# DUF1064 domain-containing protein: a nanobody interface, step by step

Target, a DUF1064 domain-containing protein: MDGYTFDSLSEARRYGELKIEELAGNISALKVHPRFCLDVNGVHVCDYEADFTYCRNGRFVVEDVKSTATVTRLYRVKKKLMLAVLGITIQEVYGT

Starting nanobody, numbered straight along the chain: EVQLVESGGGLVQAGGSLRLSCVASGITVEYASLAWYRQPPGNERDWVATIAVGKITYADSVKGRFTVSRDNAKNTLYLQMNSLEPEDTATYYCWDNQNRIWGQGTLVTVSS

Predicted structure:
Amino acid sequence: MDGYTFDSLSEARRYGELKIEELAGNISALKVHPRFCLDVNGVHVCDYEADFTYCRNGRFVVEDVKSTATVTRLYRVKKKLMLAVLGITIQEVYGT
Amino acid sequence: EVQLVESGGGLVQAGGSLRLSCVASGITVEYASLAWYRQPPGNERDWVATIAVGKITYADSVKGRFTVSRDNAKNTLYLQMNSLEPEDTATYYCWDNQNRIWGQGTLVTVSS
């Protein structure tokens, strides 16, 4: 879809929804699979790859499309690090 | 293409102040996760400070003396350095967390 490879049908559907919102001007700067360095006091701990990032109403959104299978213990640790290190709360979107 | 260009370095007496700038292109500074690093002569790069969307953090060695800020209209990141010491002598670099891009650096020399 637009040259991207998605990990699930739910993620691909969400991309389609977000692309429509971007074309309509409701969001901007849509990125697919952006990565974040999770460094604590300059020491690299791990990376987090979000499904999408974009801007909505002047707010930066980091979005992850989740299912029961993808809410792993490692994901939960990375979610806490995103908040603790970068001050970012991940918006979780559950696919149908 | 993402580019980061640092400026504002120079020679300053101990106890003095400088403000460094990092002008960005190809990213929007307001929504970026950016950092300052420094490389003292003959040493490895050390982390100085991070500014992310929801958080600003500082290395212990600079806390209370250095302040990170941004000007979104100019797409520019700043490092205000006060109470400079000779140990702050280094080349200072801007770093983009998401794209893993370094600027070319700006030299700060603090004389006693």
């Amino acid at each position: 879809m637009d040259g991207y490879t998605f990990d699930s049908l739910s993620e691909a559907r969400r991309y389609g929804e977000l692309k429509i919102e971007e074309l309509a001007g409701n969001i901007s700067a849509l990125k697919v699979h952006p990565r974040f360095c999770l460094d604590v006091n300059g020491v690299h701990v791990c990376d987090y790859e979000a499904d999408f990032t974009y801007c909505r109403n002047g707010r930066f959104v980091v979005e992850d499309v989740k299912s029961t299978a993808t809410v792993t213990r490692l994901y939960r640790v990375k979610k806490k690090l995103m908040l603790a290190v970068l001050g970012i709360t991940i918006q979780e979107v559950y696919g149908t | 293409e993402v580019q980061l260009v640092e400026s504002g370095g120079g020679l300053v007496q101990a106890g003095g102040s400088l403000r460094l700038s990092c002008v960005a292109s190809g990213i929007t500074v307001e929504y970026a996760s950016l950092a300052w690093y420094r490389q003292p002569p003959g040493n490895e790069r050390d982390w100085v400070a991070t500014i992310a969307v929801g958080k600003i953090t500082y290395a212990d060695s600079v806390k209370g003396r250095f302040t990170v800020s941004r000007d979104n209209a100019k797409n520019t990141l700043y490092l205000q350095m006060n109470s400079l010491e000779p140990e702050d002598t280094a080349t200072y670099y801007c770093w983009d967390n998401q794209n893993r891009i370094w600027g070319q650096g700006t030299l700060v020399t603090v004389s006693s």

The structures and the outcomes below are all computed, not measured, so real binding could turn out differently.

## CDR1 on the strand face

Step 1 makes two edits to the starting design, Y31→I + S33→V. In the nanobody's CDR1, Y31 lies against the target's strand residues C55 and F60, while S33 only grazes L86, at the end of a target helix. Computed binding goes up by a wide margin, and both edits are carried forward as the running best. I31 keeps the contacts with C55 and F60, and V33 now packs against F36 and L86. A backbone hydrogen bond between the binder's G54 and L86 disappears. A likely reason for the gain is that valine offers these nonpolar neighbors a nonpolar surface where serine offered a hydroxyl, though the two edits are not separated here.

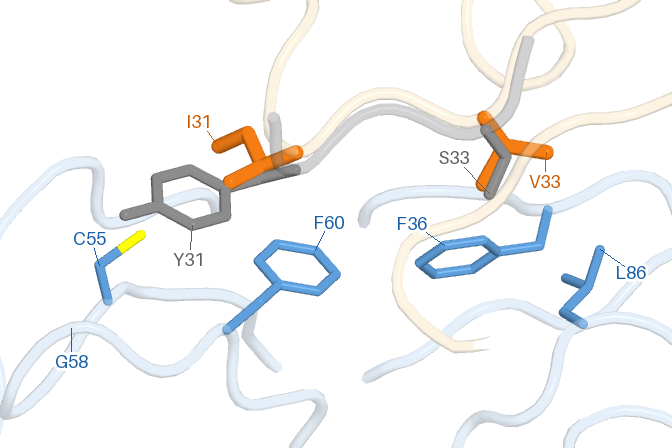
Y31→I and S33→V beside the target's C55, F60, F36 and L86, with the old side chains in gray, the new ones in orange and the target's residues in blue. These views use one predicted model apiece and draw its polar contacts as dashes; the description keeps to bonds found in a majority of the models.

## CDR2 at the helix end

Step 2 tries A52→N + V53→T. In the running best, A52 packs against the target's L86 and V53 against its F60. The pair is computed to be strongly unfavorable, and the running best stays as it is. The model gives no trustworthy placement for the new side chains, so their contacts can't be read. One plausible factor is that asparagine is bulkier than alanine and threonine more polar than valine, but the step can't say which edit matters more.

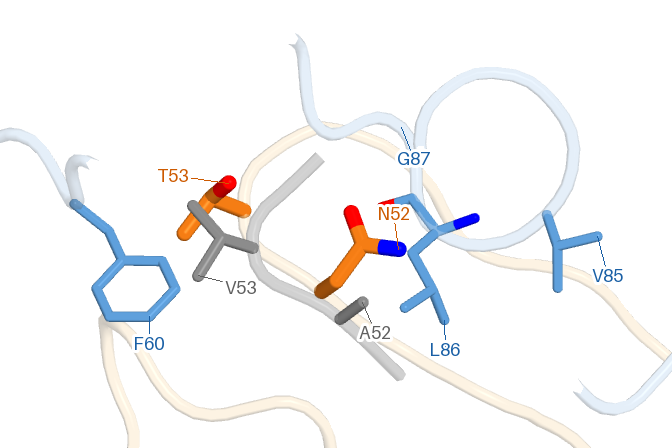
A52→N and V53→T near the target's F60, L86 and G87.

Step 3 combines A52→I + K55→R + R100→H. A52 sits on L86, and K55 uses its side chain to hydrogen-bond the backbone of the target's A84. R100, in CDR3, packs against C37 and forms a salt bridge with D47, with the target's own positive R35 close by. By the score the variant is far inferior, and none of the three edits is kept. Its pose is too uncertain to show what replaced the old contacts. Isoleucine's extra bulk at 52 may contribute, yet with three edits at once the blame can't be assigned.

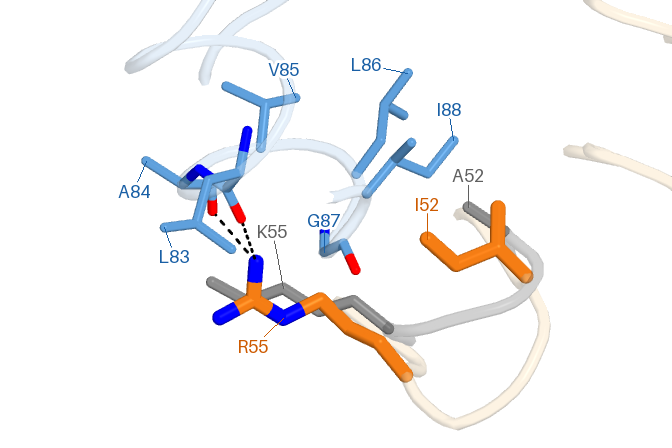
A52→I and K55→R near the target's A84, L86 and G87.

Step 4 pairs A52→F + W95→K. The first edit replaces the small side chain on L86, and the second replaces a CDR3 tryptophan that packs against the target's C37. The predicted effect is strongly negative, so the running best is unchanged. Here too the modelled interface isn't dependable enough to list new contacts. Lysine lacks tryptophan's broad aromatic surface and adds a charge, while phenylalanine is much larger than alanine; either change could be responsible.

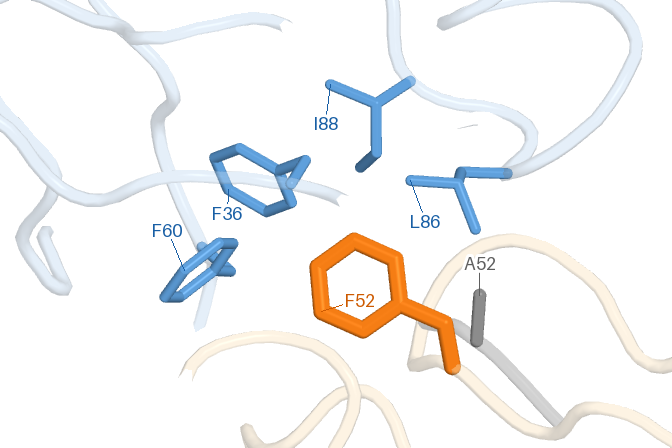
A52→F near the target's F36, F60, L86 and I88.

Step 5 is a single edit, G54→L. G54 makes only slight contact with the target's L86 and G87. Computed binding goes down, plainly but not drastically, and glycine stays. L54 touches G87 only lightly and no longer reaches L86. Elsewhere, K55 gains packing on G87 while I31 loses its contact with C55. The larger side chain earns almost no contact of its own, which suggests there is little use for bulk here.

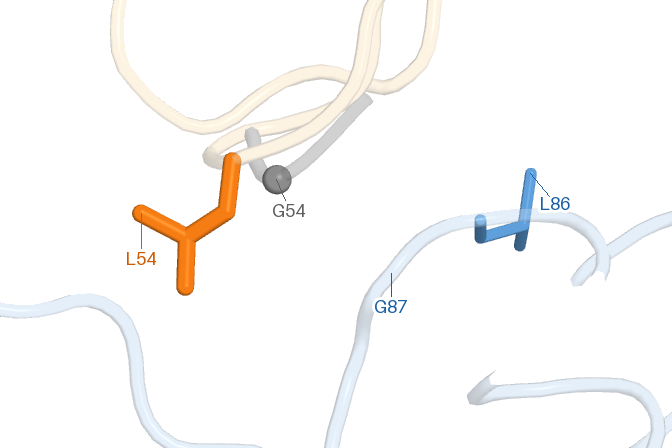
G54→L beside the target's L86 and G87.

## CDR1 together with its neighbors

Step 6 tests I31→Y + R100→E. I31 packs against C55 and F60, and R100 packs against C37 and pairs with D47 while sitting near R35. The score barely moves, and the running best keeps I31 and R100. Y31 recovers the same two contacts. E100 still packs against C37 but now forms its salt bridge with R35 instead of D47. One attraction between opposite charges seems to stand in for another, which may be why the sum is about even.

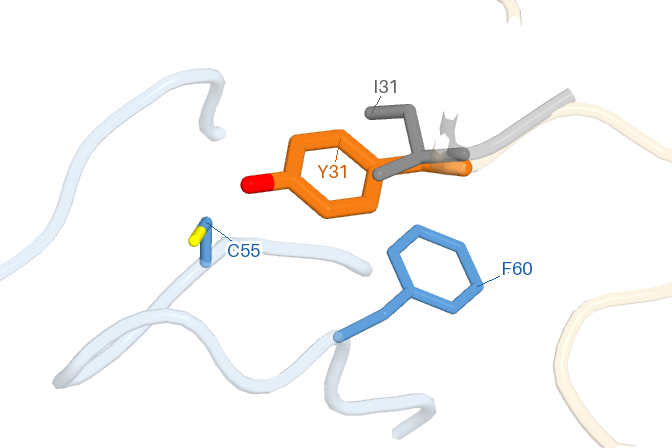
I31→Y beside the target's C55 and F60.

Step 7 brings in I31→Y + G54→F. The residues being replaced are the isoleucine on C55 and F60 and the glycine that lightly meets L86 and G87. By the score this variant is inferior to the running best, which stands. Y31 again covers C55 and F60. F54 has only a light touch on G87, though K55 picks up packing there. Since tyrosine keeps its contacts, the large ring at 54 is the likelier cause, but this step alone doesn't prove it.

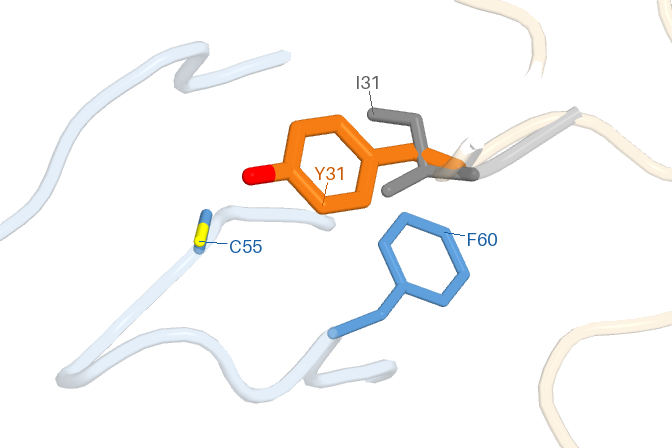
I31→Y beside the target's C55 and F60.

## CDR3 along P34 and F36

Step 8 changes one residue, Q98→V. Q98, in CDR3, packs against the target's F36. The edit is computed to be favorable, a clear gain, and V98 joins the running best. V98 rests on both P34 and F36, while I31 loses its contact with C55. Valine's nonpolar side chain probably suits this nonpolar pair better than glutamine's polar one.

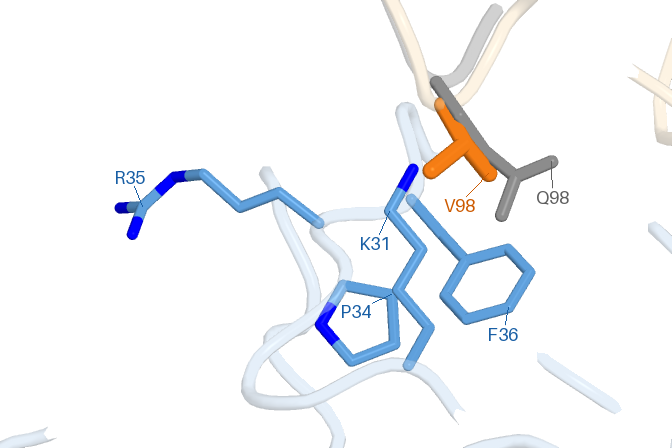
Q98→V beside the target's P34 and F36.

Step 9 combines I31→L + N99→K. In the running best, I31 now packs only on F60, and N99 comes just within reach of the target's K31. Computed binding goes down, and neither edit is retained. L31 touches both C55 and F60, so the loss isn't visible there. K99, however, brings a positive charge close to the positive K31, and that repulsion is a reasonable suspect, although the edits came together.

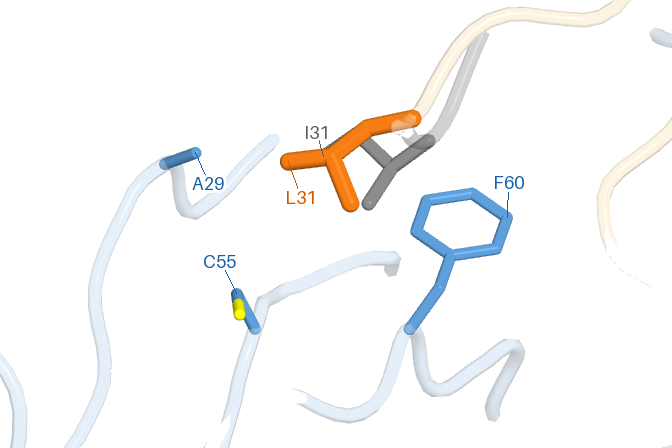
I31→L beside the target's A29, C55 and F60.

## Edits spread across the loops

Step 10 makes three edits, G54→Q + K55→L + W95→R. G54 is in slight contact with L86 and G87; K55 hydrogen-bonds the backbone of A84 and packs against L86; W95 packs against C37. The predicted effect is negative by a wide margin, and the running best doesn't change. There is no reliable pose to compare. Leucine's side chain cannot form the hydrogen bond that lysine makes, which may be part of the cost, but the three edits can't be untangled.

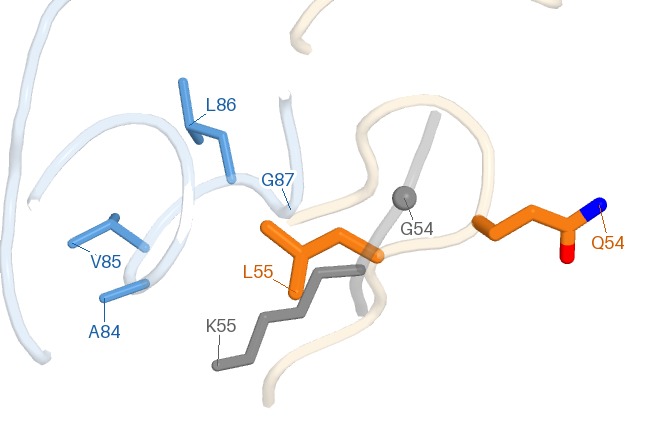
G54→Q and K55→L, laid onto the earlier design's pose, near the target's A84, L86 and G87.

Step 11 tries I31→M + N97→Y + V98→Y. I31 packs on F60. N97 packs against C37 and its side chain hydrogen-bonds that residue's backbone, while V98 lies on P34 and F36. The trio is far inferior by the score and is dropped. The model doesn't settle on a believable arrangement for it. Two neighboring tyrosines add considerable bulk to CDR3, a possible reason for the drop, though M31 changes as well.

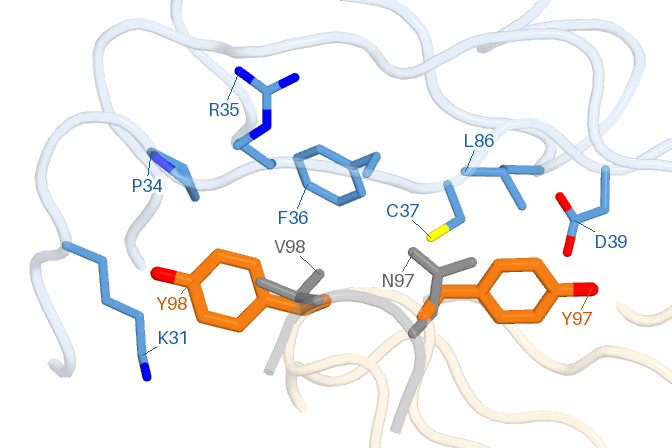
N97→Y and V98→Y near the target's P34, F36 and C37.

Step 12 takes A52→S + G54→A + V98→Q. A52 packs against L86, G54 barely meets L86 and G87, and V98 covers P34 and F36. Together the edits are computed to be favorable, a clear improvement, and all three enter the running best, so position 98 is glutamine once more. S52 still packs on L86 and adds a side-chain hydrogen bond to its backbone. A54 packs against G87. Q98 keeps F36 but gives up P34, while I31 regains C55 and K55 gains G87. The added hydrogen bond is a natural candidate for the gain, but no single edit can claim it.

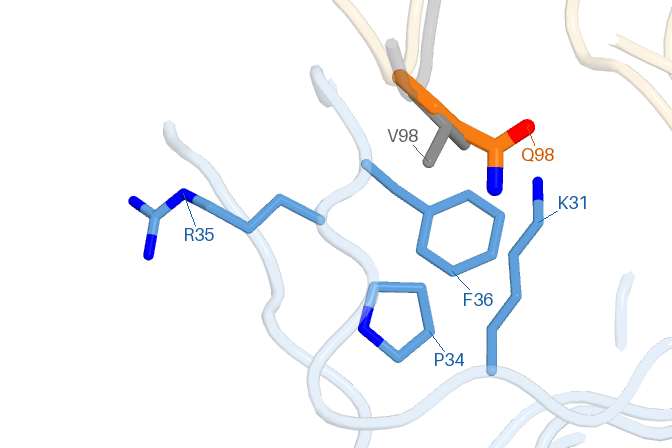
V98→Q beside the target's P34 and F36.

## CDR3 at C37

Step 13 isolates N97→H. N97 packs on the target's C37 and hydrogen-bonds its backbone through the side chain. Computed binding falls sharply, so asparagine remains. With no dependable pose, the contacts themselves don't explain the fall. Histidine's bulkier ring may be unable to take over asparagine's place.

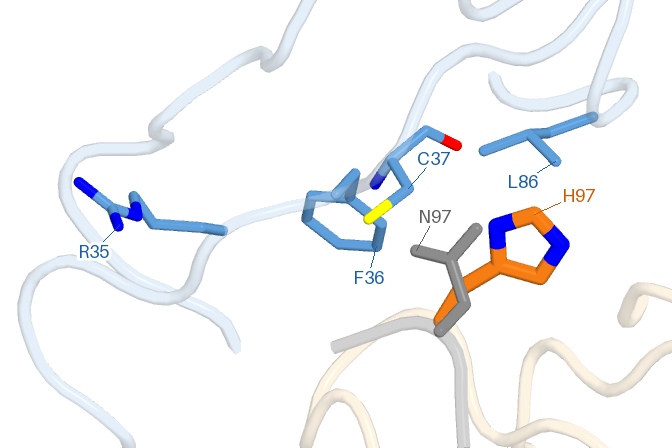
N97→H near the target's R35, F36 and C37.

## CDR1 between F36 and L86

Step 14 isolates V33→M. V33 packs against F36 and L86. The edit is computed to be highly unfavorable, and valine is kept. M33 does find nonpolar neighbors, touching F36, F60 and I88, but it loses L86. The longer side chain may simply be too large for this spot, since contact alone doesn't account for the result.

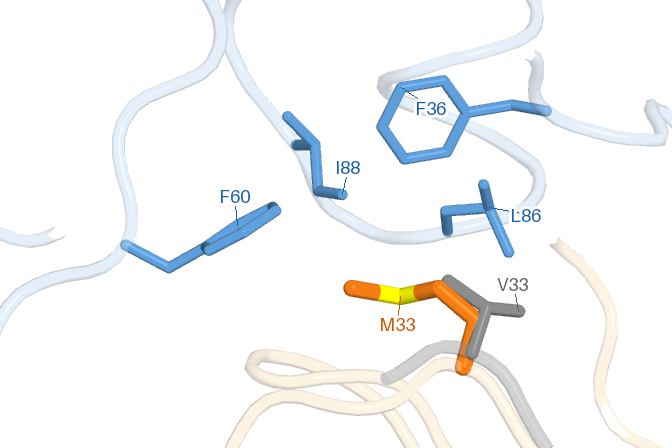
V33→M beside the target's F36, F60, L86 and I88.

## CDR2, one residue and then several

Step 15 isolates S52→N. S52 packs on L86 and hydrogen-bonds its backbone. By the score, asparagine is far inferior here, and S52 stays. The new contacts can't be trusted, but both residues are polar, so asparagine's greater size is the more likely problem.

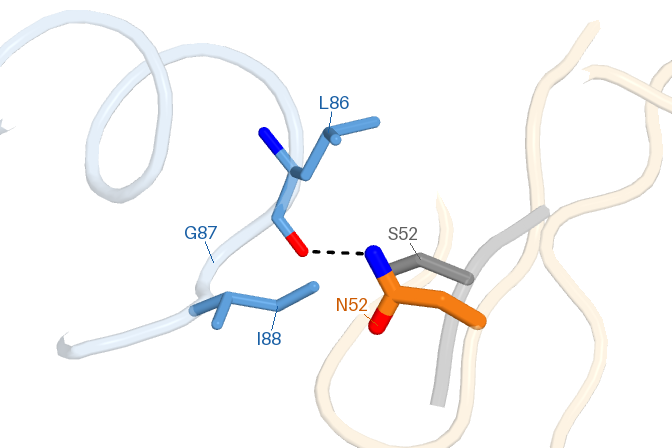
S52→N near the target's L86, G87 and I88.

Step 16 combines T50→D + V53→I + N97→T. T50 just brushes L86, V53 packs against F60 and I88, and N97 holds C37 by packing and a hydrogen bond. The predicted effect is strongly negative, and the running best remains as it was. No firm placement emerges for the new residues. Aspartate would bring a charge near nonpolar L86, one possible cost among three edits that can't be told apart.

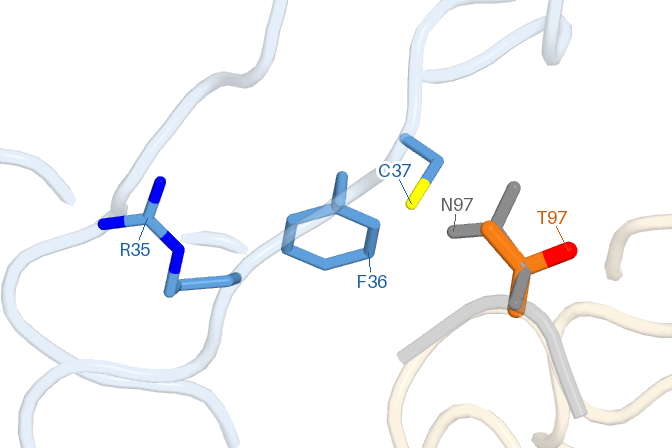
N97→T near the target's R35, F36 and C37.

## CDR3 between R35 and D47

Step 17 tries I31→F + N97→E + R100→S. I31 packs on C55 and F60, N97 is bonded to C37's backbone, and R100 packs on C37 and pairs with D47, close to R35. Computed binding drops steeply, and all three edits are set aside. The modelled pose is too unsure to describe. Glutamate puts a negative charge where a neutral asparagine had been, which may hurt, but the step doesn't isolate it.

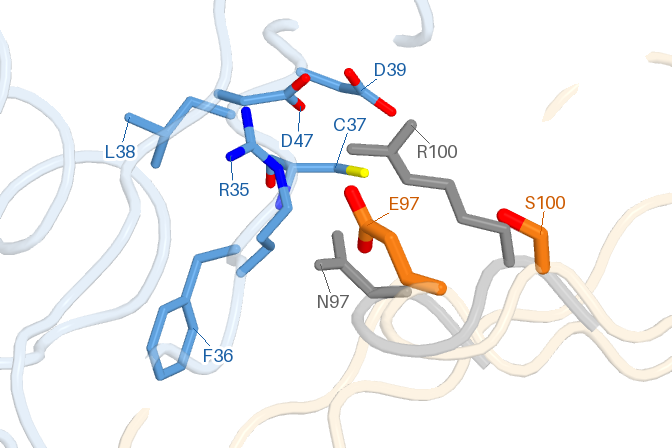
N97→E and R100→S near the target's R35, C37 and D47.

Step 18 isolates R100→E. R100 has its salt bridge with D47, its packing on C37 and its uneasy closeness to the positive R35. The score is essentially level, so the running best keeps arginine. E100 still packs on C37 but shows no salt bridge. Losing the attraction to D47 may be offset by removing the like charge beside R35.

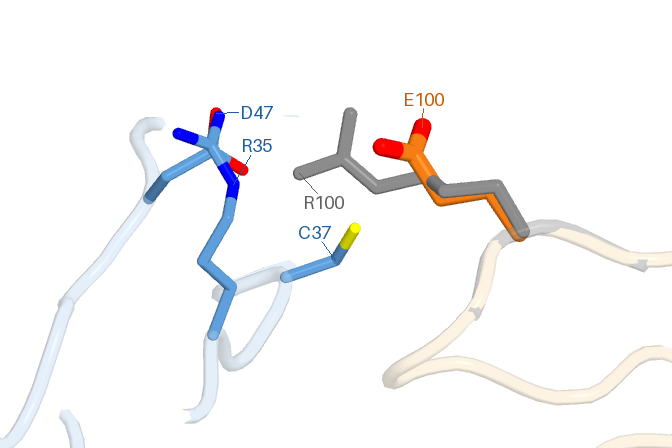
R100→E beside the target's R35, C37 and D47.

The overall best is therefore the design from step 12. It differs from the start by Y31→I, S33→V, A52→S and G54→A, and is computed to be far superior to it: EVQLVESGGGLVQAGGSLRLSCVASGITVEIAVLAWYRQPPGNERDWVATISVAKITYADSVKGRFTVSRDNAKNTLYLQMNSLEPEDTATYYCWDNQNRIWGQGTLVTVSS

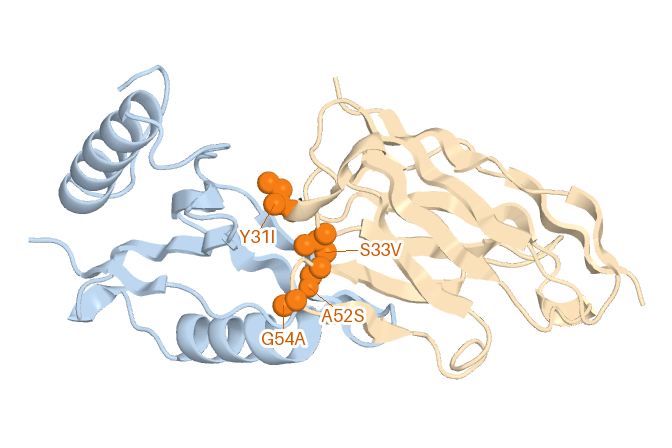
The whole complex, with the target in pale blue, the binder in pale orange and the side chains at 31, 33, 52 and 54 that differ from the start as orange spheres.

## What this target wants from a binder

The predictions favor a compact, largely nonpolar center. Position 33 faces F36 and L86 and seems to want valine: methionine alone costs a great deal, while the gain over serine came alongside a change at 31. Position 31 needs a nonpolar or aromatic surface for C55 and F60. Isoleucine and tyrosine look close to interchangeable, and the other residues tried there were never tested alone.

In CDR2, small side chains are favored. Position 52 suits serine, which packs on L86 and bonds its backbone; asparagine alone is strongly disfavored, and isoleucine and phenylalanine appear only in losing combinations. Position 54 has room for glycine or alanine, while leucine alone lowers the score. V53 and K55 are best left as they are, with the caution that their replacements always came with other edits.

In CDR3, N97 looks close to essential for its hold on C37: histidine alone is very costly, and every other replacement sat in a poor combination. W95 also seems worth keeping for C37, on less direct evidence. Position 98 tolerates valine or glutamine against F36. Position 100 accepts either arginine or glutamate, so its salt bridge with D47 seems dispensable. What to avoid is bulk at 33, 52 and 54, and probably added positive charge near the target's K31.